# Fitting a nanobody to the helical face of DsrE

The surface we are looking at belongs to the sulfur reduction protein DsrE. It consists of two helical stretches and a short piece of loop, where alanines, a valine and a proline make a largely nonpolar patch with acidic side chains alongside. A nanobody of 117 residues covers this patch.

The target sequence: MAKKLFILCTHGPEDGERAIIPFVMATAAQASDVEVVMGFQAEGVKLADKGNLAKVSAPNFPAFADLVAAYIEGGGKMLVCGPCVKTYGIDPAKDFHEGAVVVGAATFVEEAVNANSSLVY

The starting nanobody: QVQLVESGGGLVQAGGSLRLSCAASGITSKNYLAAWYRQDPGKQRALVARIGRKGHTHYDDSVKGRFTISRDNAKNTVHLQMNSLKPEDTAVYYCNALDLLRAEHYWGQGTQVTVSS

The two are predicted to dock like this:
């Protein structure tokens, strides 16, 4: 069975390093033939919004847009917290990256429990 | 060590075409995101086109419909087909690989493209 990694992101543009590093980990995992599911909660839901690609940066890291593109092409899932989306005024139909979907808490729990490992940022 | 070697640049008249090639070694095709950048004198390098490991592409607005990026994963090469060239396309073009395992960029030495009237 292929190994599976669940990554939970809780930071957005307000903390560029914590926003970018989970995508570095996700894309490295995909390049190593590990299946990845990313979850987004709190300010982290801003990372699922296409409009924030240029707002996320950190010194010495690749461009955020490049990492997001690589993750999506790698077949990565993006599971986004519904209440948090409302908090930040994000419109899933208009603003989300391709393949990002709103889910409830049960889905986050299921993915975390069924993964071989989980990382939280 | 990762090496990227560009070829295919040169002088061409406006309206003409060029095909740039980039041969990668020291890195396997499944491990990098490929791109072409351009550099104008006195300016920073700017993204022209990007292609993922599975072929998904992104283009700068100024080149959409005229340029096509492609890659051959079996040969570990990346190409930029440049059609309908304009004098403002004149620049040094660089092949770039973003190594997804190291989170690092590697660059070629650049190839000059000159478009004359």
């Amino acid at each position: 069975m292929a190994k599976k990694l669940f990554i939970l992101c809780t930071h957005g543009p307000e903390d560029g390093e914590r926003a970018i590093i989970p995508f570095v980990m996700a894309t490295a995992a995909q390049a190593s033939d590990v299946e990845v599911v990313m979850g987004f909660q709190a300010e982290g839901v801003k990372l699922a919004d296409k409009g924030n690609l240029a707002k996320v940066s950190a010194p010495n890291f690749p461009a955020f847009a490049d990492l997001v593109a690589a993750y999506i092409e790698g077949g990565g899932k993006m599971l986004v917290c519904g209440p948090c989306v409302k908090t930040y005024g994000i419109d899933p139909a208009k603003d989300f990256h391709e393949g990002a979907v709103v889910v409830g808490a049960a889905t986050f729990v299921e993915e975390a429990v069924n993964a071989n490992s989980s990382l939280v940022y | 060590q990762v090496q990227l070697v560009e070829s295919g640049g040169g002088l061409v008249q406006a309206g003409g075409s060029l095909r740039l090639s980039c041969a990668a070694s020291g890195i396997t095709s499944k491990n990098y995101l490929a791109a072409w950048y351009r550099q104008d004198p006195g300016k920073q390098r700017a993204l022209v086109a990007r292609i993922g490991r599975k072929g998904h592409t992104h283009y700068d607005d100024s080149v959409k419909g005229r340029f096509t990026i492609s890659r051959d994963n079996a040969k570990n090469t990346v190409h930029l087909q440049m059609n309908s060239l304009k004098p403002e396309d004149t620049a040094v073009y660089y092949c770039n690989a973003l190594d997804l395992l190291r989170a690092e960029h590697y660059w070629g030495q650049g190839t000059q493209v000159t478009v004359s009237s």

Every gain, loss and unchanged result that follows is a computational estimate, and the structures too are computed rather than measured. Residues are numbered sequentially along each chain, not by an antibody scheme. I always label the target's residues, so all others belong to the binder.

At the start, all three binding loops take part. In CDR1, K30 forms a salt bridge with target D33, and L33 rests against target D66. In CDR2, R50 forms a salt bridge with that same aspartate, while the backbone of R53, K54, G55 and H56 hydrogen-bonds to target E73. CDR3 supplies nonpolar contacts: L98 meets target P62, L100 target A70, L101 target A28 and A31, and A103 target V24 and P62.

Each trial mutates the running best and is compared with it.

## Trial 1: N31→H

We begin in CDR1 with N31→H, and the modelled interface improves. The asparagine only grazes target A31, whereas the histidine settles against it. A flat ring plausibly covers the alanine's methyl group better than a small amide does. H31 is carried forward.

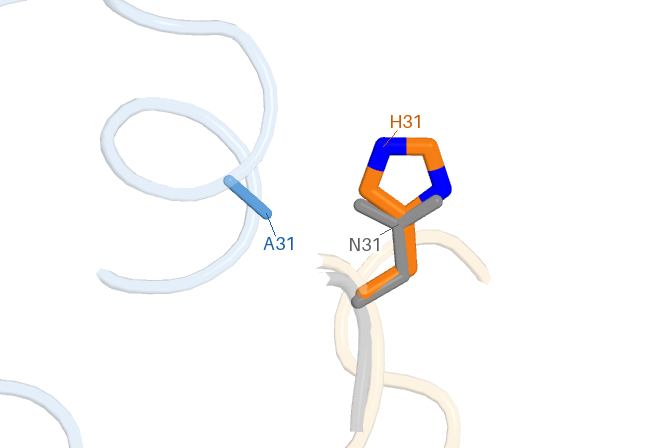
N31→H beside target A31, with the old side chain in gray, the new one in orange and the target in blue. Only one of the repeated predictions is pictured each time, with dashes for its possible hydrogen bonds; the description keeps to bonds found in a majority of the models.

## Trial 2: L33→W/A103→P

The pair L33→W/A103→P, in CDR1 and CDR3, is predicted to be strongly deleterious. Where leucine lies against target D66, tryptophan spreads over target A69, A70 and E73 and hydrogen-bonds to the glutamate. Proline keeps the alanine's contacts with target V24 and P62, but H31 loses target A31. The bulky ring may shift the binder, or proline may strain its loop. Either way, new contacts do not guarantee a better design, and neither mutation stays.

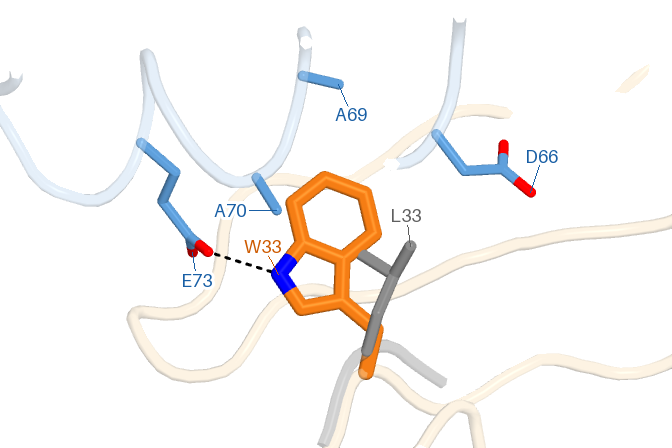
L33→W with target D66, A69, A70 and E73.

## Trial 3: R50→N/L100→I

With R50→N/L100→I, the modelled interface deteriorates sharply. The binder can no longer be placed reliably, so we have no new contacts to read. Neutral asparagine cannot replace the salt bridge from R50 to target D66, which is a likely cost. Isoleucine's different branching may also fit poorly where L100 meets target A70.

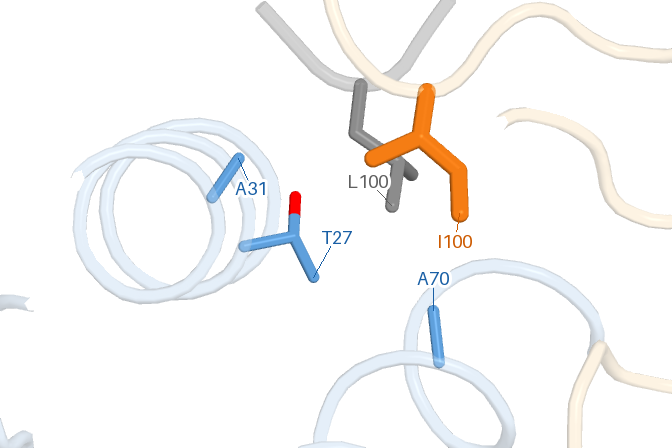
L100→I near target T27, A31 and A70.

## Trial 4: K54→N/H105→S

For K54→N/H105→S, the predicted effect is negative. In CDR2, N54 keeps both the backbone hydrogen bond and the packing with target E73, though the positive charge is gone. In CDR3, serine gives up the histidine's faint contact with target P62 and D66. H31 also comes away from target A31. This trial alone cannot divide the cost between the mutations.

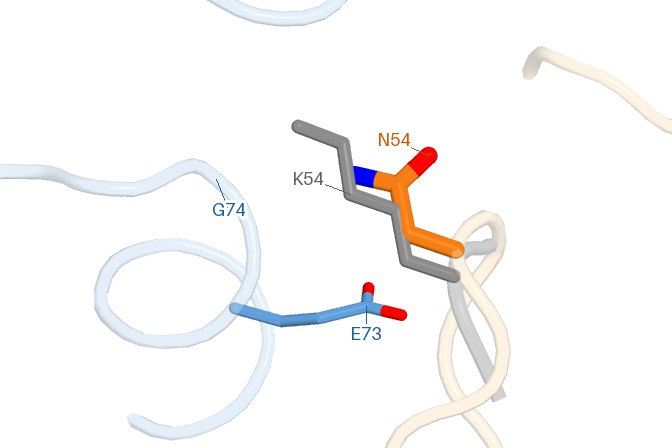
K54→N next to target E73 and G74.

## Trial 5: R102→V

The CDR3 mutation R102→V is predicted to be deleterious. Neither side chain has a lasting contact with the target, yet neighbouring L101 loses target A28. Perhaps the β-branched valine alters the shape of the loop that presents this leucine. R102 stays.

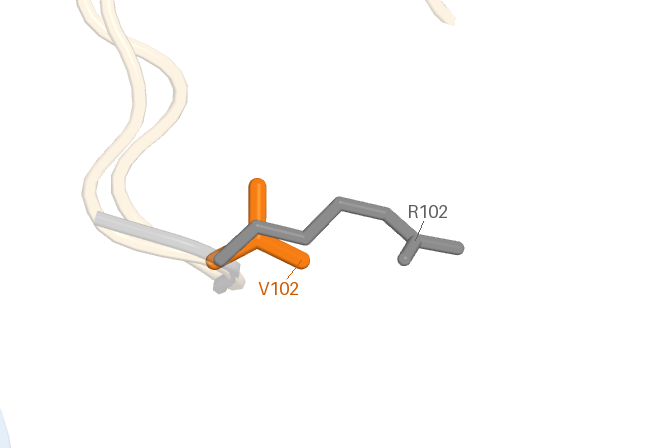
R102→V, with no target residue close enough to be drawn.

## Trial 6: R50→G/R53→D

Next comes R50→G/R53→D in CDR2, and the predicted effect is strongly negative. No dependable binding arrangement emerges. Glycine cannot form the salt bridge to target D66, and aspartate puts a negative charge on a stretch of backbone that holds target E73 in the running best. Either could hurt on this acidic part of the surface.

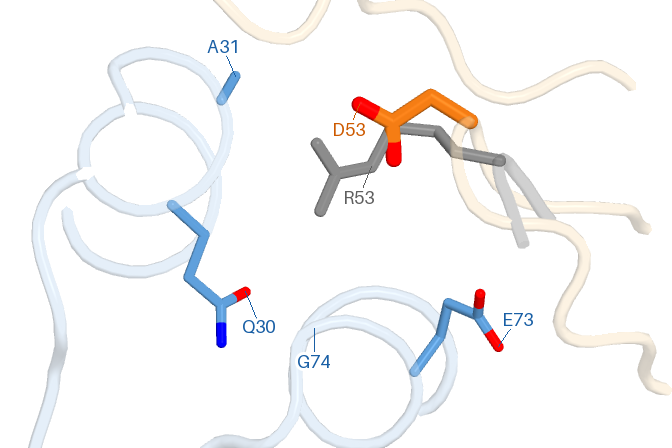
R53→D with target Q30, A31, E73 and G74.

## Trial 7: H31→W/G55→H

H31→W/G55→H makes the modelled interface deteriorate greatly. Tryptophan still lies against target A31, and the backbone at position 55 still bonds to target E73. The visible loss is elsewhere, between L101 and target A28. Both mutations add bulk that might displace the loops, but the contacts do little to explain so large a drop.

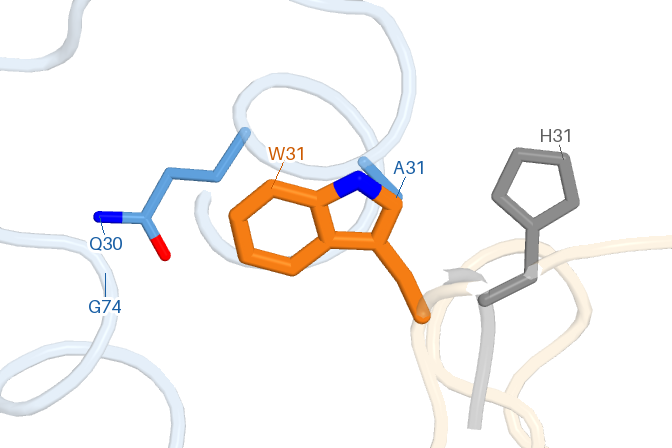
H31→W near target Q30, A31 and G74.

## Trial 8: H56→A

In CDR2, H56→A is predicted to be beneficial. Alanine keeps the backbone hydrogen bond to target E73 and sits against that residue just as histidine does, so these contacts do not need the ring. They do not explain the gain, although a small side chain may let the turn settle more easily around the glutamate. The running best now carries H31 and A56.

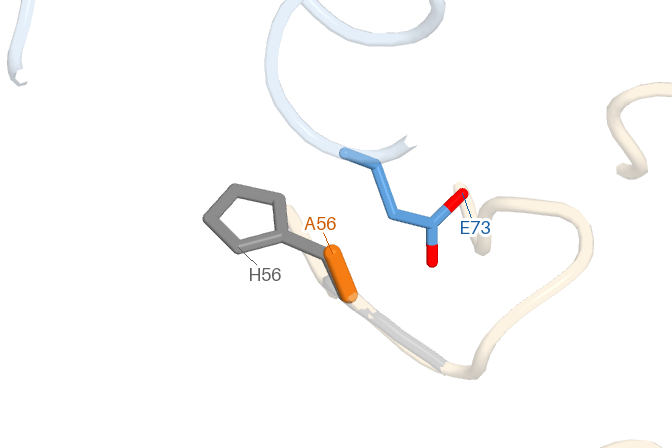
H56→A beside target E73.

## Trial 9: A34→G

A34→G, in CDR1, has a large negative predicted effect. Neither residue engages the target steadily, but the interface rearranges. K30 gains packing and a hydrogen bond with target A31, and Y32 reaches target A70. Meanwhile L33 leaves target D66, and target E73 loses both its packing with K54 and its bond to G55. My inference is that the alanine supports the fold that positions these loops.

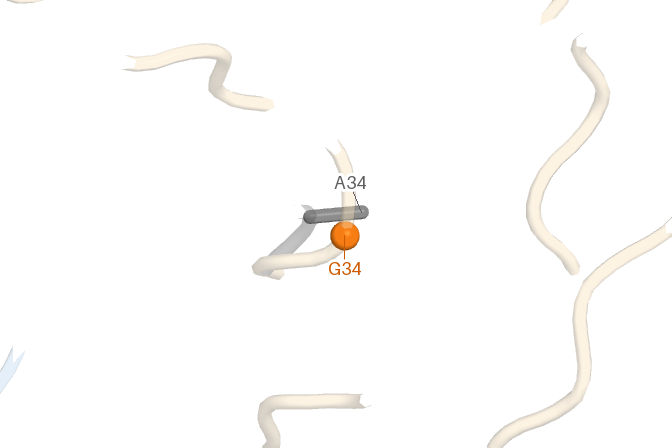
A34→G, with the old binder laid onto the new pose and no target residue near enough to be drawn.

## Trial 10: G52→S/A56→L

Under G52→S/A56→L, the modelled interface deteriorates severely. Serine presses against target E73, which glycine only brushes, and leucine also touches it. But the backbone hydrogen bonds to that glutamate from positions 53, 55 and 56 disappear. The added atoms seem to crowd the carboxylate out of its place in the turn.

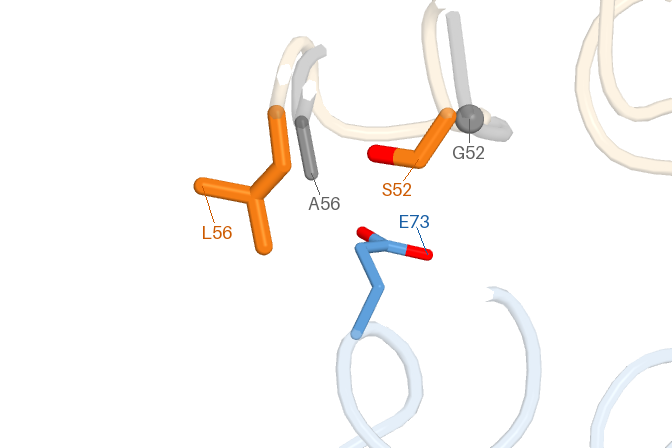
G52→S/A56→L around target E73.

## Trial 11: G52→N

On its own, G52→N is predicted to be highly deleterious. Glycine lies just within reach of target E73, and with asparagine there the binder has no trustworthy placement. Together with the previous trial, this suggests that the turn needs either the space glycine leaves or the backbone angles it allows.

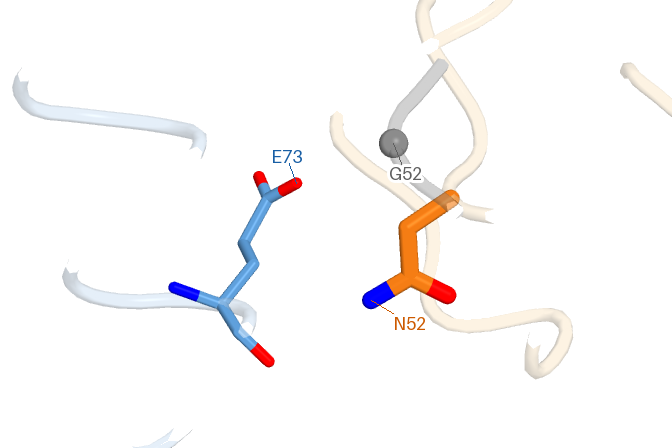
G52→N next to target E73.

## Trial 12: K54→N

Now K54→N appears alone, and the predicted effect is negative. The backbone hydrogen bond and the packing with target E73 both survive, so the contacts offer no explanation. Lysine may contribute a general attraction to the nearby acid, even without a salt bridge. We keep K54.

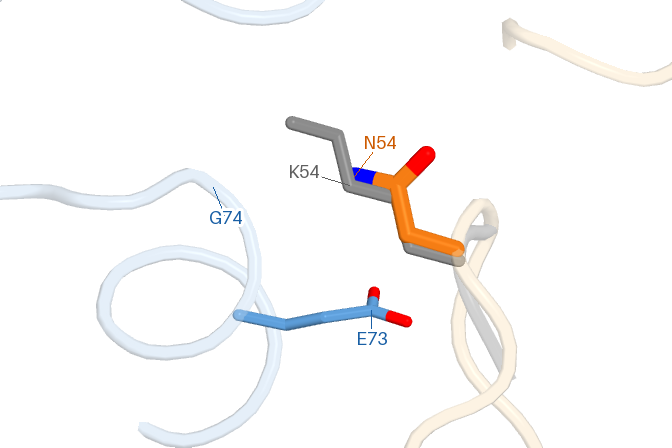
K54→N with target E73 and G74.

## Trial 13: H31→Q/R50→K

The combination H31→Q/R50→K is predicted to be neutral. In the current running best, H31 only skims target A31, and glutamine does likewise. Lysine preserves the salt bridge to target D66, without arginine's additional packing. L100 moves from target A70 to target T27 and A31, while L101 loses target A31. Set beside trials 3 and 6, this suggests that positive charge is what matters at position 50, though each of these trials includes a second mutation. The running best is unchanged.

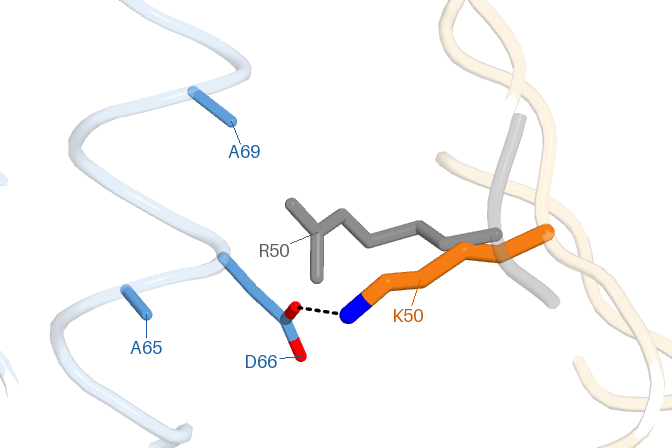
R50→K near target A65, D66 and A69.

## Trial 14: R53→K

With R53→K, the modelled interface deteriorates markedly. The charge remains, as does the backbone bond to target E73, while over in CDR3 L101 loses target A28. The contacts leave the size of the effect unexplained. Charge alone is apparently not enough here, and arginine's reach or its broad hydrogen-bonding tip may matter.

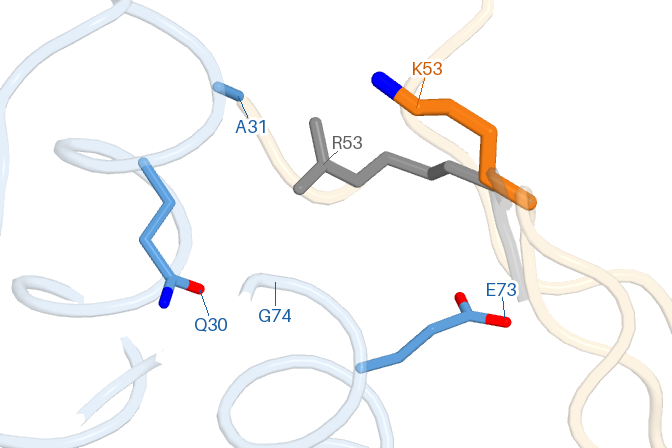
R53→K among target Q30, A31, E73 and G74.

## Trial 15: A56→I

The predicted effect of A56→I is negative. Isoleucine makes the same backbone bond and packing contact with target E73 as alanine. Since alanine fares better than both histidine and isoleucine, and leucine belongs to an unfavorable pair, the simplest reading is that this position prefers a small side chain.

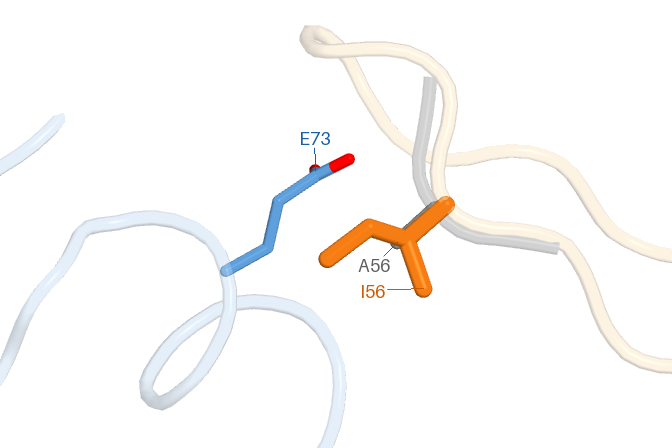
A56→I beside target E73.

## Trial 16: L98→F/A103→G

In CDR3, L98→F/A103→G is predicted to be strongly deleterious. Phenylalanine stays against target P62, but glycine loses the alanine's hold on target V24 and P62. H105 closes in on that proline, and L100 leaves target A70. Removing a well-placed methyl group could be costly, and so could accommodating a larger ring; we cannot separate the two.

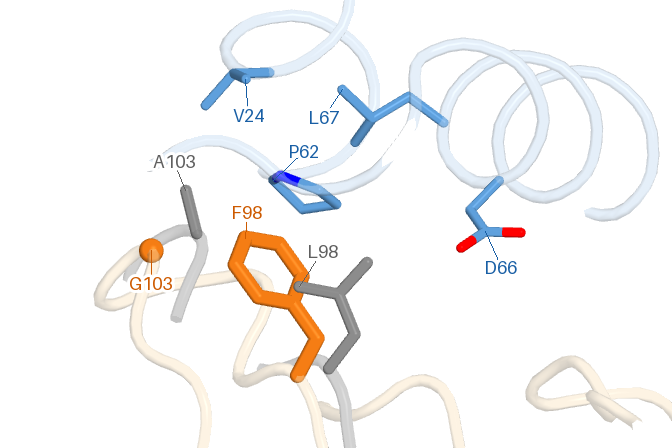
L98→F/A103→G with target V24, P62, D66 and L67.

## Trial 17: K30→R/H105→Y

With K30→R/H105→Y, the modelled interface improves. Histidine makes only glancing contact with target P62 and D66, whereas tyrosine lies against the proline and hydrogen-bonds to target D66 and the backbone of target A63. In CDR1, arginine gives up the lysine's salt bridge to target D33 and merely grazes target A31. Elsewhere, R53 gains a hydrogen bond to the backbone of target Q30, and L33 leaves target D66.

A ring tipped with a hydroxyl suits a proline flanked by polar groups, but neither mutation is tested alone, so the credit belongs to the pair. Both are carried forward.

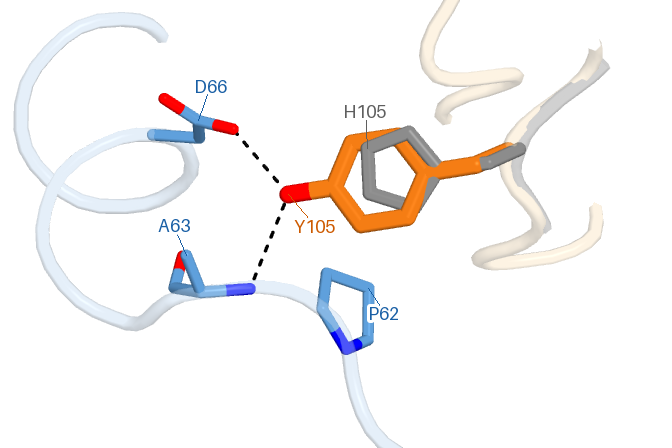
H105→Y with target P62, A63 and D66.

## The design with K30→R/N31→H/H56→A/H105→Y

The best design overall carries these four mutations. Its modelled interface is far better than the starting one and is predicted with confidence.

Its sequence: QVQLVESGGGLVQAGGSLRLSCAASGITSRHYLAAWYRQDPGKQRALVARIGRKGATHYDDSVKGRFTISRDNAKNTVHLQMNSLKPEDTAVYYCNALDLLRAEYYWGQGTQVTVSS

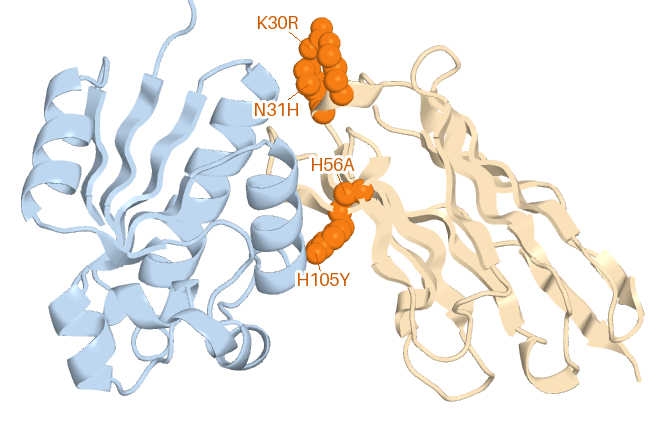
The whole final complex, with the target in pale blue, the binder in pale orange and the side chains that differ from the start as orange spheres.

## What this target wants from a binder

First, the predictions favor a CDR2 turn that holds target E73 with the backbone of positions 53 to 56. That turn does best with glycine at 52, arginine at 53, lysine at 54 and a small alanine at 56, and it retains glycine at 55. R53 also reaches the backbone of target Q30, and lysine is a poor substitute for it.

Second, they favor polar partners for target D66. Position 50 supplies a positive charge, with lysine apparently tolerated in place of arginine. Y105, introduced together with R30, links this aspartate to target P62 and A63.

Third, they favor close coverage of the nonpolar patch: H31 on target A31, L101 on target A28 and A31, L33 and L100 on target A70, L98 on target P62, and A103 on target V24 and P62.

The predictions argue against crowding the CDR2 turn or removing its positive charges, and every pair that introduces tryptophan or phenylalanine fares much worse. They also favor keeping A34 and R102, which make no steady contact with the target but appear to hold the contacting residues in place.